# Side-chain replacements in a minibinder against a VOC domain-containing protein

The target is a VOC domain-containing protein from Leptolyngbyaceae.

Target sequence: MAQNWSLNAVRVFVSDIENAKIFYCDLLGWVPKEDGRDKGFLLFEAGAVQLVVETVDVEAQQAWKLAGRFTGVSFEVDDVYALYESLVRKGVEFVSIPEAKDWGGVVASFVDPDRNGITIFSSAK

Starting binder sequence: GEVELSSEEARQFQQVRLQAVIKAGSADREKLRAALKEEAEKAGLDAEKFLKVFEEAEPGLLKQAKVMLSQIEKDGLSEEETEEKYLQ

A model of the two together, with the target as the first chain:
């Protein structure tokens, strides 16, 4: 019998879960579905998919460099320009400022304390 | 009302603020404010505007500075290496 595949989660790896809590919750304003910091993770709902922010094992970081990557995660937001200005004021570091793309969207990318890159996107107005 | 930043001003504010955190080596409000003013003046930018933005947004900026300094300590990098990592 063939297996049914369903995308469950995306994982983002961090070196310090308390620093991650400040970034994702206090600065970005995300509310975790589950705060598992005592076990090294924060769980967020991202639509039908979960985003798990979790500590990286030192050996795994050395072998695979799991923290500090451009994650490939893209969040749709109402207005990239407005969110960009708001997040810059909170100290969030953007590595790509808002840019209108030929296909009709506006994108920007920011980094967390471990420099994991995350993209925000909105339709061009 | 809240001081508005153009996209270019926001980019410049980000760079000056990151320089200020590194130079101050502290998340103390007054040390960061002084470093922000100094770095903006050195860059030939509108220090008074950037200080106003800092005052309007300081709760988040102070939290970021604490996190950034904590990460810098964990990294164990030289000041020069830290500047290369954060300053573009």
């Amino acid at each position: 019998m063939a297996q049914n595949w369903s995308l469950n989660a995306v994982r983002v790896f961090v070196s310090d879960i308390e620093n991650a809590k400040i970034f994702y919750c206090d600065l970005l304003g995300w509310v975790p579905k589950e705060d598992g910091r005592d076990k090294g993770f924060l769980l967020f709902e991202a639509g039908a998919v979960q985003l798990v922010v979790e500590t990286v094992d030192v050996e795994a970081q050395q072998a695979w460099k799991l923290a500090g990557r451009f994650t490939g995660v893209s969040f749709e937001v109402d207005d990239v320009y407005a969110l960009y200005e708001s997040l810059v004021r909170k100290g969030v570091e953007f590595v790509s400022i808002p840019e209108a793309k030929d296909w009709g969207g506006v994108v920007a990318s920011f980094v967390d304390p471990d420099r994991n890159g995350i993209t925000i996107f909105s339709s061009a107005k | 009302g809240e001081v508005e930043l153009s996209s270019e001003e926001a980019r410049q504010f980000q760079q000056v603020r990151l320089q200020a955190v590194i130079k101050a080596g502290s998340a103390d409000r007054e040390k960061l404010r002084a470093a922000l003013k100094e770095e903006a003046e050195k860059a030939g930018l509108d220090a008074e505007k950037f200080l106003k933005v800092f005052e309007e947004a300081e709760p988040g900026l102070l939290k970021q500075a604490k996190v950034m300094l904590s990460q810098i300590e964990k990294d164990g990098l030289s000041e020069e290496e830290t500047e290369e990592k954060y300053l573009q």

Every structure here, and every gain, loss or tie, is a computational estimate rather than a measurement.

## Round 1: position 56

The starting design is the first baseline, and replacing its E with Y at position 56 is computed to be strongly unfavorable. In binder helix 3, E56 forms a salt bridge with target R89. Uncharged tyrosine makes no lasting contact, suggesting that the negative charge matters. Binder K74 also stops packing against target D16.

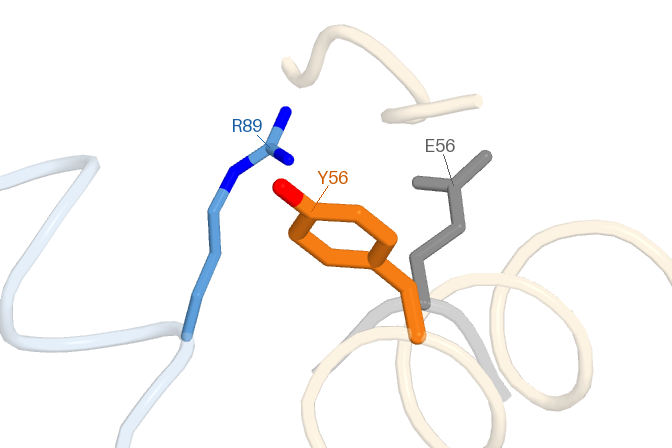
E to Y at position 56 beside target R89, with the old side chain gray, the new one orange and target residues blue. Here and below, any dashes link polar atoms that lie close in one sampled model; some don't hold up in repeat predictions, and the text doesn't count them.

## Round 2: position 18

With L to V at position 18, the binder underperforms the baseline in silico. L18, in helix 1, rests against E93 in a target loop. Valine is also hydrophobic but is probably too short, as it keeps no stable contact.

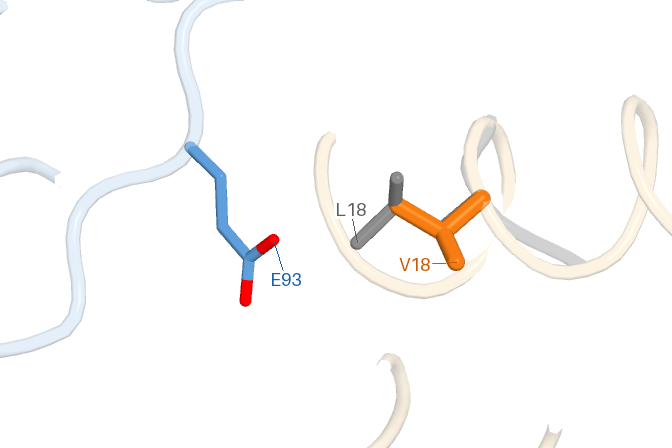
L to V at position 18, with target E93.

## Round 3: position 13

F to L at position 13 is predicted to be very harmful. This helix 1 phenylalanine only grazes target V88, and leucine has no persistent contact. Binder R17 leaves target G91 to hydrogen-bond with the V88 backbone, while binder L61 comes off target R89. The aromatic ring may therefore help position other interface residues.

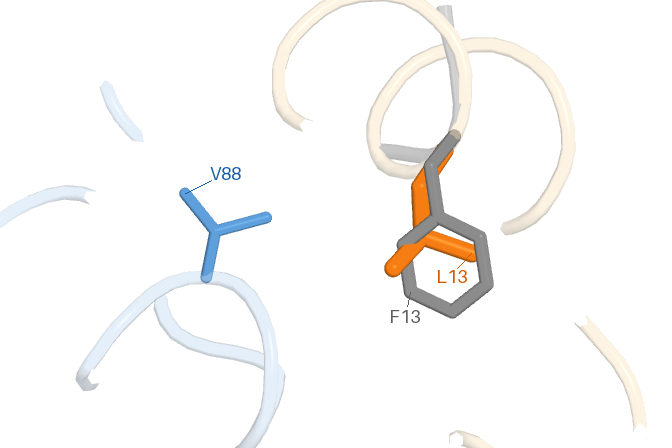
F to L at position 13, with target V88.

## Round 4: position 57

After A to I at position 57, the design is predicted to bind far more weakly. Both side chains pack from helix 3 against target R89, so the contacts do not explain the drop. Bulky, β-branched isoleucine may crowd a space suited to alanine.

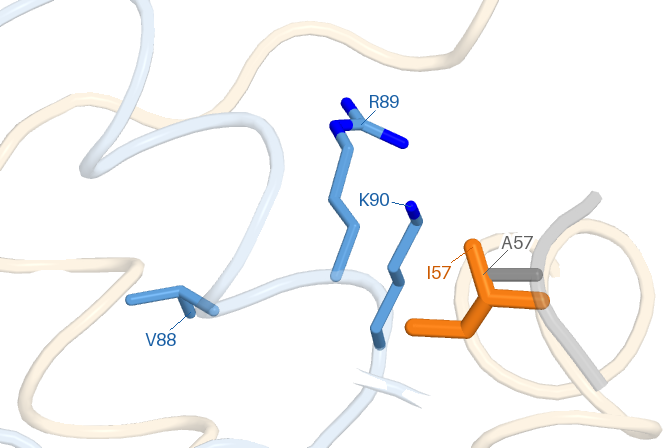
A to I at position 57, with target V88, R89 and K90.

## Round 5: position 11

R to V at position 11 is computed to be unfavorable. In helix 1, R11 packs against target I97 and has a backbone hydrogen bond with target Y84. Valine retains only the packing, so the missing bond may account for the decline.

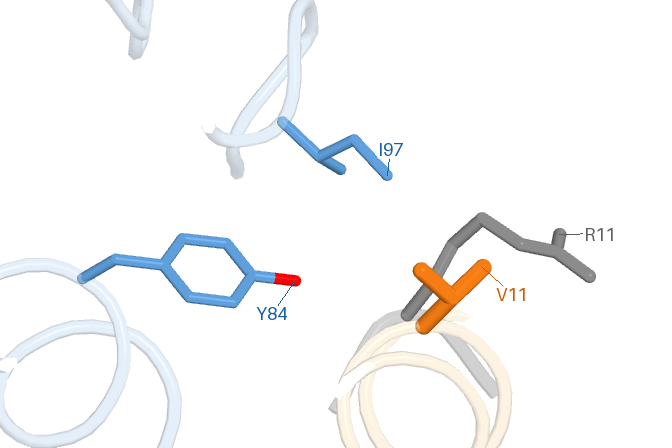
R to V at position 11, with target Y84 and I97.

## Round 6: position 10

The replacement A to E at position 10 underperforms in silico. Like alanine, glutamate packs from helix 1 against target Y84. It adds a salt bridge with target R89 but lies near the similarly charged target E85. The binder shifts, and its K63 loses a salt bridge to target D26. Repulsion and displacement plausibly outweigh the new pairing.

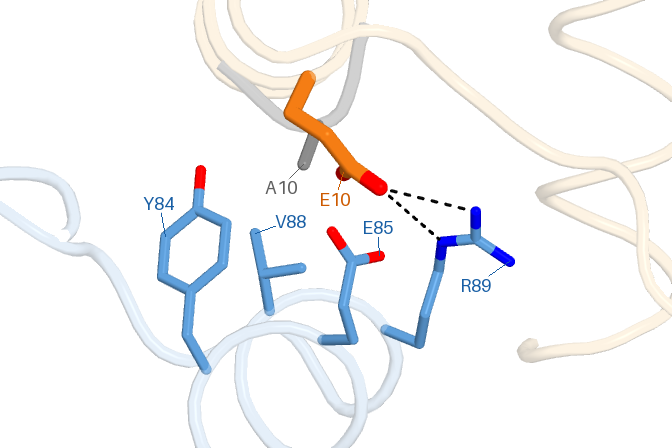
A to E at position 10, with target Y84, E85, V88 and R89.

## Round 7: position 4

E to A at position 4 is predicted to be harmless, and the baseline stays. Either residue, in the binder's N-terminal loop, only brushes target E85 and R89, so the glutamate appears dispensable.

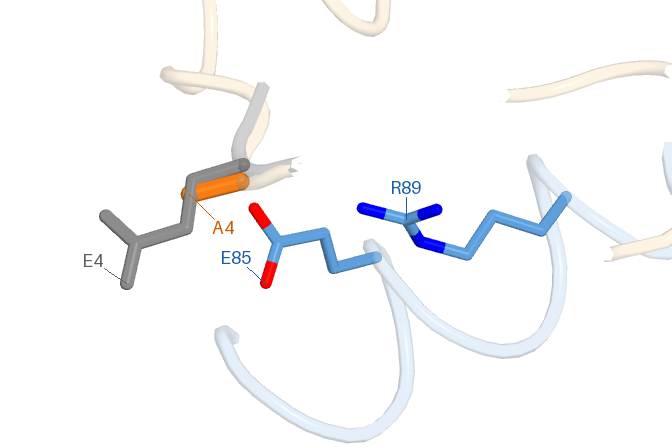
E to A at position 4, with target E85 and R89.

## Round 8: position 2

Replacing E with K at position 2 is computed to be neutral and is not kept. Lysine still packs against target R89, but a salt bridge gives way to neighboring positive charges. The flexible chain end may accommodate either charge, making this bridge less valuable than that of binder E56.

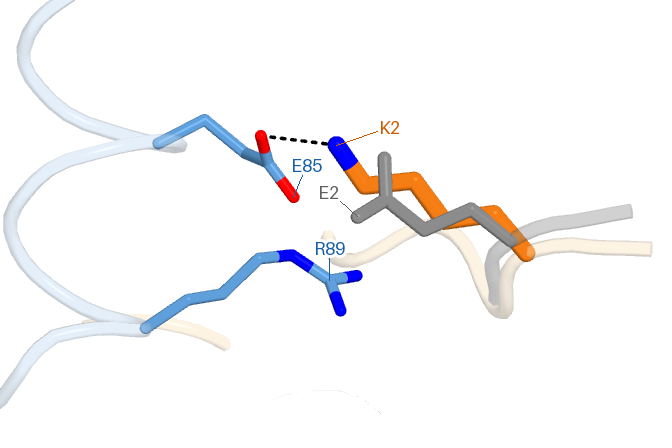
E to K at position 2, with target E85 and R89.

## Round 9: position 71

Q to E at position 71 yields a design predicted to bind more weakly. From helix 3, Q71 hydrogen-bonds to target S15 and packs against P113. Glutamate instead bonds to target N19 and sits near the acidic target D114. Binder S70 loses its bond to N19 and binder K74 its packing on target D16, although binder A10 now meets target V88. Negative charge seems to unsettle this polar patch.

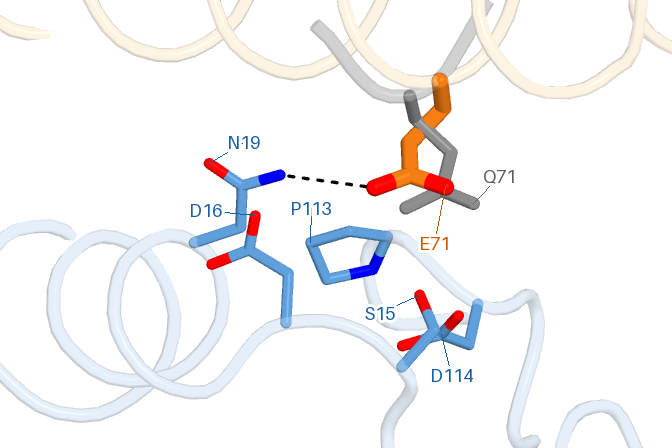
Q to E at position 71, with target S15, D16, N19, P113 and D114.

## Round 10: position 10

A to M at position 10 roughly matches the baseline in silico and is not adopted. Methionine preserves the packing on target Y84 and extends it to E85, while binder L5 settles against target R89. The site evidently has room for a longer uncharged side chain.

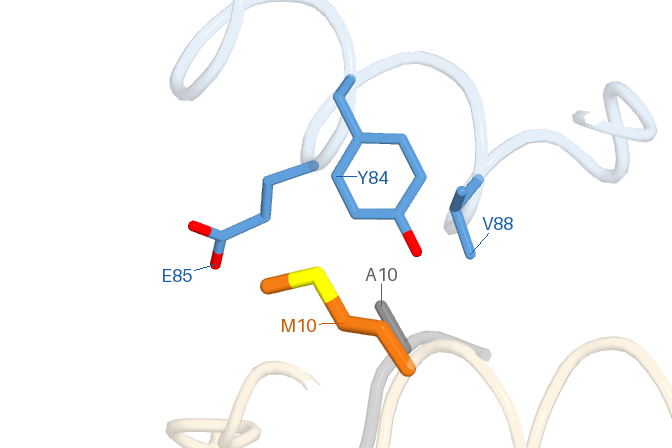
A to M at position 10, with target Y84, E85 and V88.

## Round 11: position 56

E to M at position 56 is predicted to be severely harmful. The salt bridge to target R89 disappears, with no stable contact in its place. Flexible methionine fares as poorly as aromatic tyrosine, which points to the lost charge as the common cause.

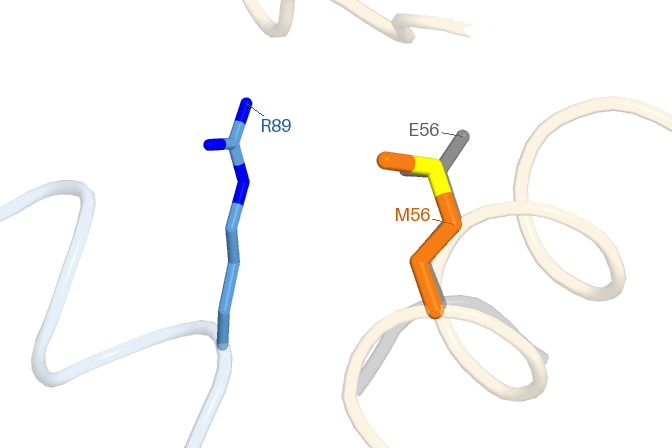
E to M at position 56, with target R89.

## Round 12: position 4

With E to P at position 4, the design outperforms the baseline in silico and takes its place. Proline, like glutamate, scarcely meets target E85 and R89, but binder L5 now packs against R89. That contact brought no net gain in round 10, and alanine here was neutral, so the benefit may come from proline stiffening the loop in a suitable shape.

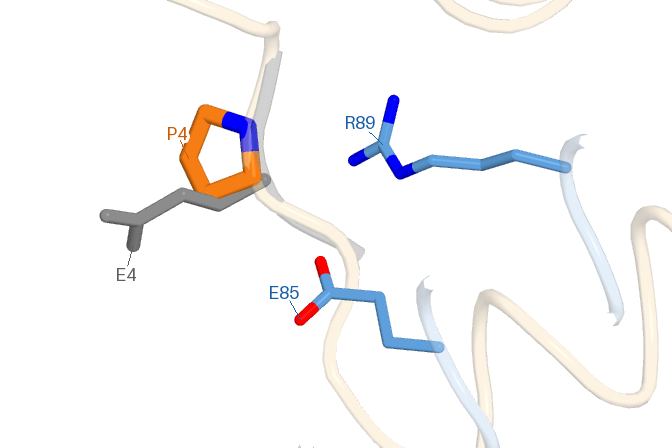
E to P at position 4, with target E85 and R89.

## Round 13: position 61

L to F at position 61 is computed to be unfavorable against the new baseline. Leucine packs from helix 3 against target R89 and K90, whereas phenylalanine hardly engages them. Binder F13 gains packing on target V88 and R89, and binder Q64 bonds to the target G91 backbone, but these apparently do not compensate for the rigid ring's poorer fit.

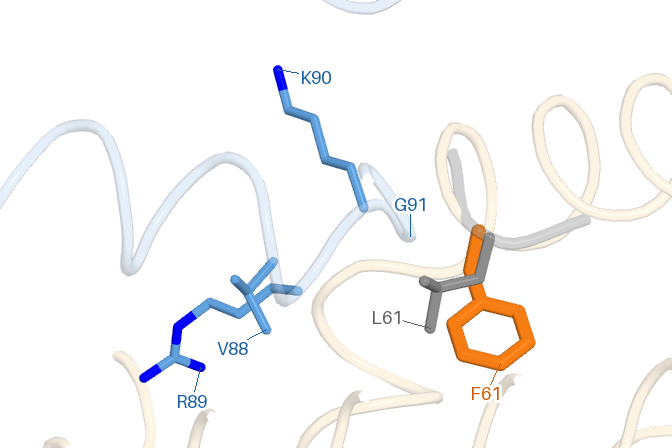
L to F at position 61, with target V88, R89, K90 and G91.

## Round 14: position 10

The replacement A to R at position 10 underperforms in silico by a wide margin. Arginine trades packing on target Y84 for V88 and a salt bridge with E85. Binder K63 and K74 gain packing on target L27 and S15, respectively. However, binder V3 and L5 lose their backbone hydrogen bonds to target R89 and E85, and L5 no longer packs on R89. Since methionine is tolerated and glutamate is not, charge seems more disruptive here than length.

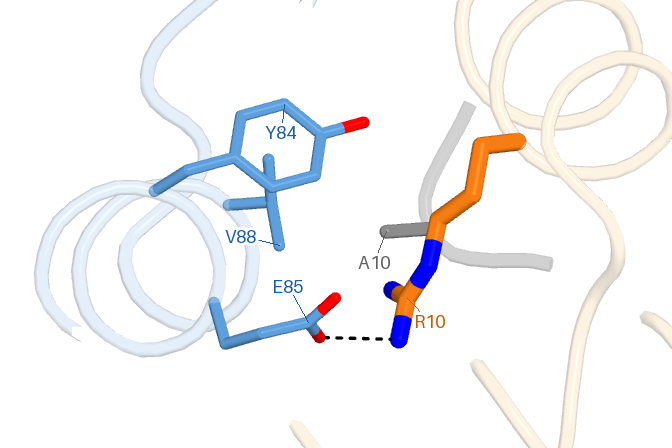
A to R at position 10, with target Y84, E85 and V88.

## Round 15: position 3

Predicted binding is much weaker after V to Y at position 3. The loop's backbone hydrogen bond to target R89 survives, but binder L5 loses its packing on that arginine. The large ring may distort the loop, though the contacts only partly explain so steep a fall.

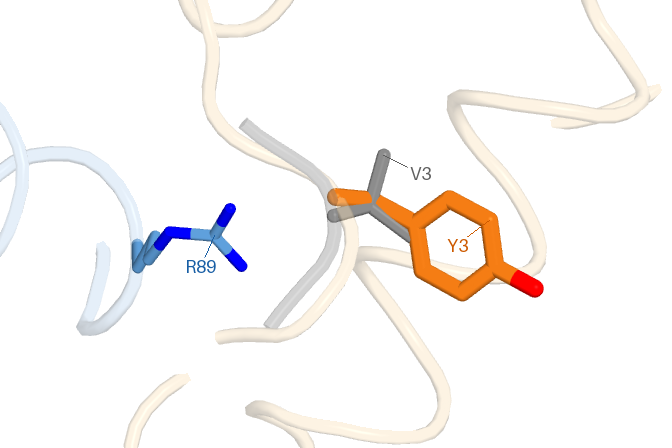
V to Y at position 3, with target R89.

## Round 16: position 60

G to A at position 60 is predicted to be helpful, and it joins P4 in the baseline. Glycine makes only glancing contact with target L27 and K90, while alanine packs against K90. Binder A57 and L61 cease packing on target R89. The added methyl group probably fills a small gap, and may also steady helix 3, since alanine favors helices more than glycine does.

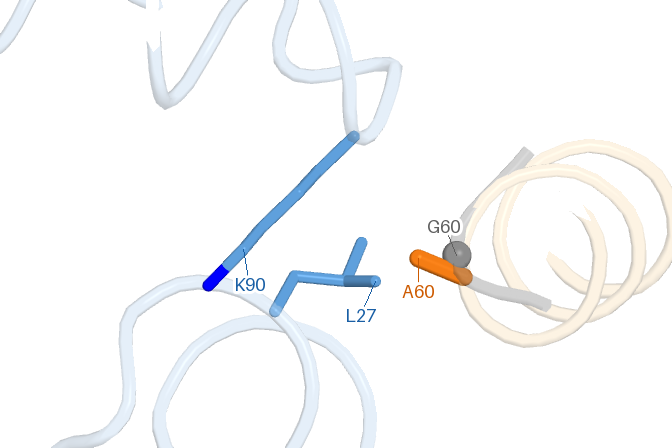
G to A at position 60, with target L27 and K90.

## Round 17: position 14

Q to M at position 14 is computed to be highly unfavorable. In helix 1, Q14 packs against target E93 and hydrogen-bonds to the target F94 backbone. With methionine the binder docks differently, placing this residue against target Y81, Y84, E85 and P98. The glutamine amide likely helps fix the binder's orientation.

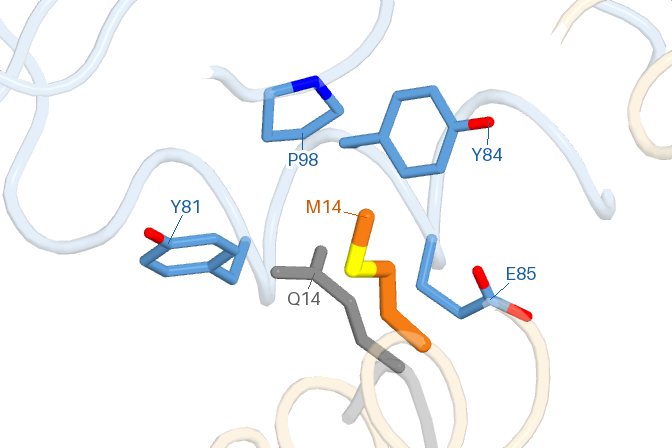
Q to M at position 14, with the old binder laid onto the new pose and target Y81, Y84, E85 and P98 drawn.

## Round 18: position 64

Q to N at position 64 leaves predicted binding about unchanged, so the baseline stands. The shorter amide still packs from helix 3 against target L27 and G91, and adds hydrogen bonds to the K90 and G91 backbone. Binder Q14 gains packing on target F94, while binder K63 loses it on target I22. These changes appear to balance.

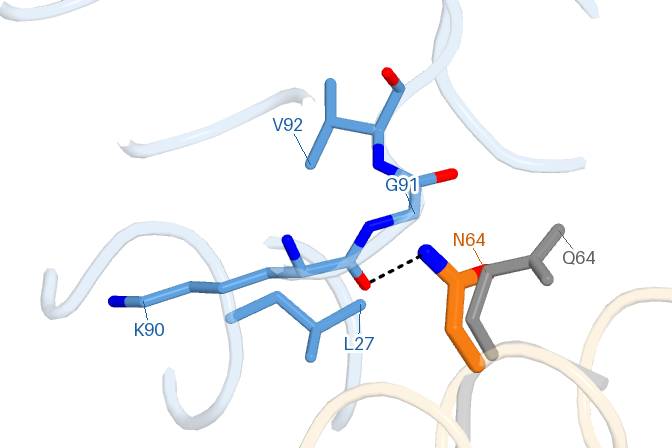
Q to N at position 64, with target L27, K90, G91 and V92.

## The resulting design

The best design carries E to P at position 4 and G to A at position 60. It far outperforms the starting binder in silico, with a confidently predicted interface.

Final binder sequence: GEVPLSSEEARQFQQVRLQAVIKAGSADREKLRAALKEEAEKAGLDAEKFLKVFEEAEPALLKQAKVMLSQIEKDGLSEEETEEKYLQ

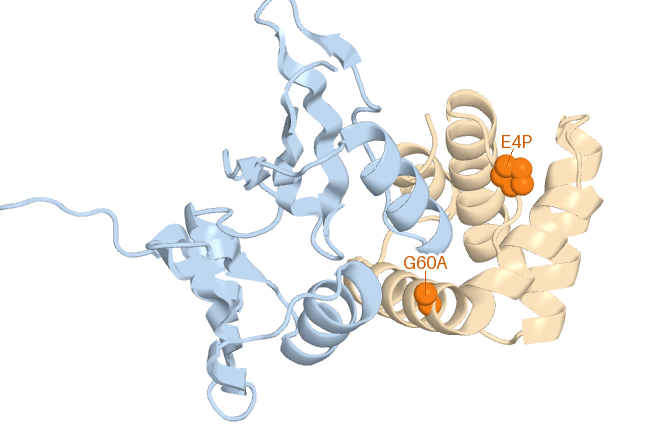
The final complex, with the target pale blue, the binder pale orange and side chains that differ from the start as orange spheres.

## What this target wants from a binder

Around target E85, R89 and K90, the predictions favor close-fitting side chains and one well-placed charge: glutamate at binder position 56, alanine at 57 and 60, and leucine at 61. They also favor proline at 4, with V3 and L5 holding the loop to the target through backbone hydrogen bonds. Binder position 10 accepts uncharged alanine or methionine.

Along target residues 91 to 97, the predictions favor retaining binder R11, the amide of Q14 and the reach of L18, with aromatic F13 apparently supporting R17. Binder position 64 takes either amide, while 71 does better with neutral glutamine near target D114. Binder K63, V67, S70, K74 and K85 complete the modelled interface but were never varied.

The predictions argue against extra bulk at binder positions 3, 57 and 61, added charge at 10, an acid at 71, and hydrophobic substitutes at 14 or 56. A new salt bridge is not enough if established contacts give way around it.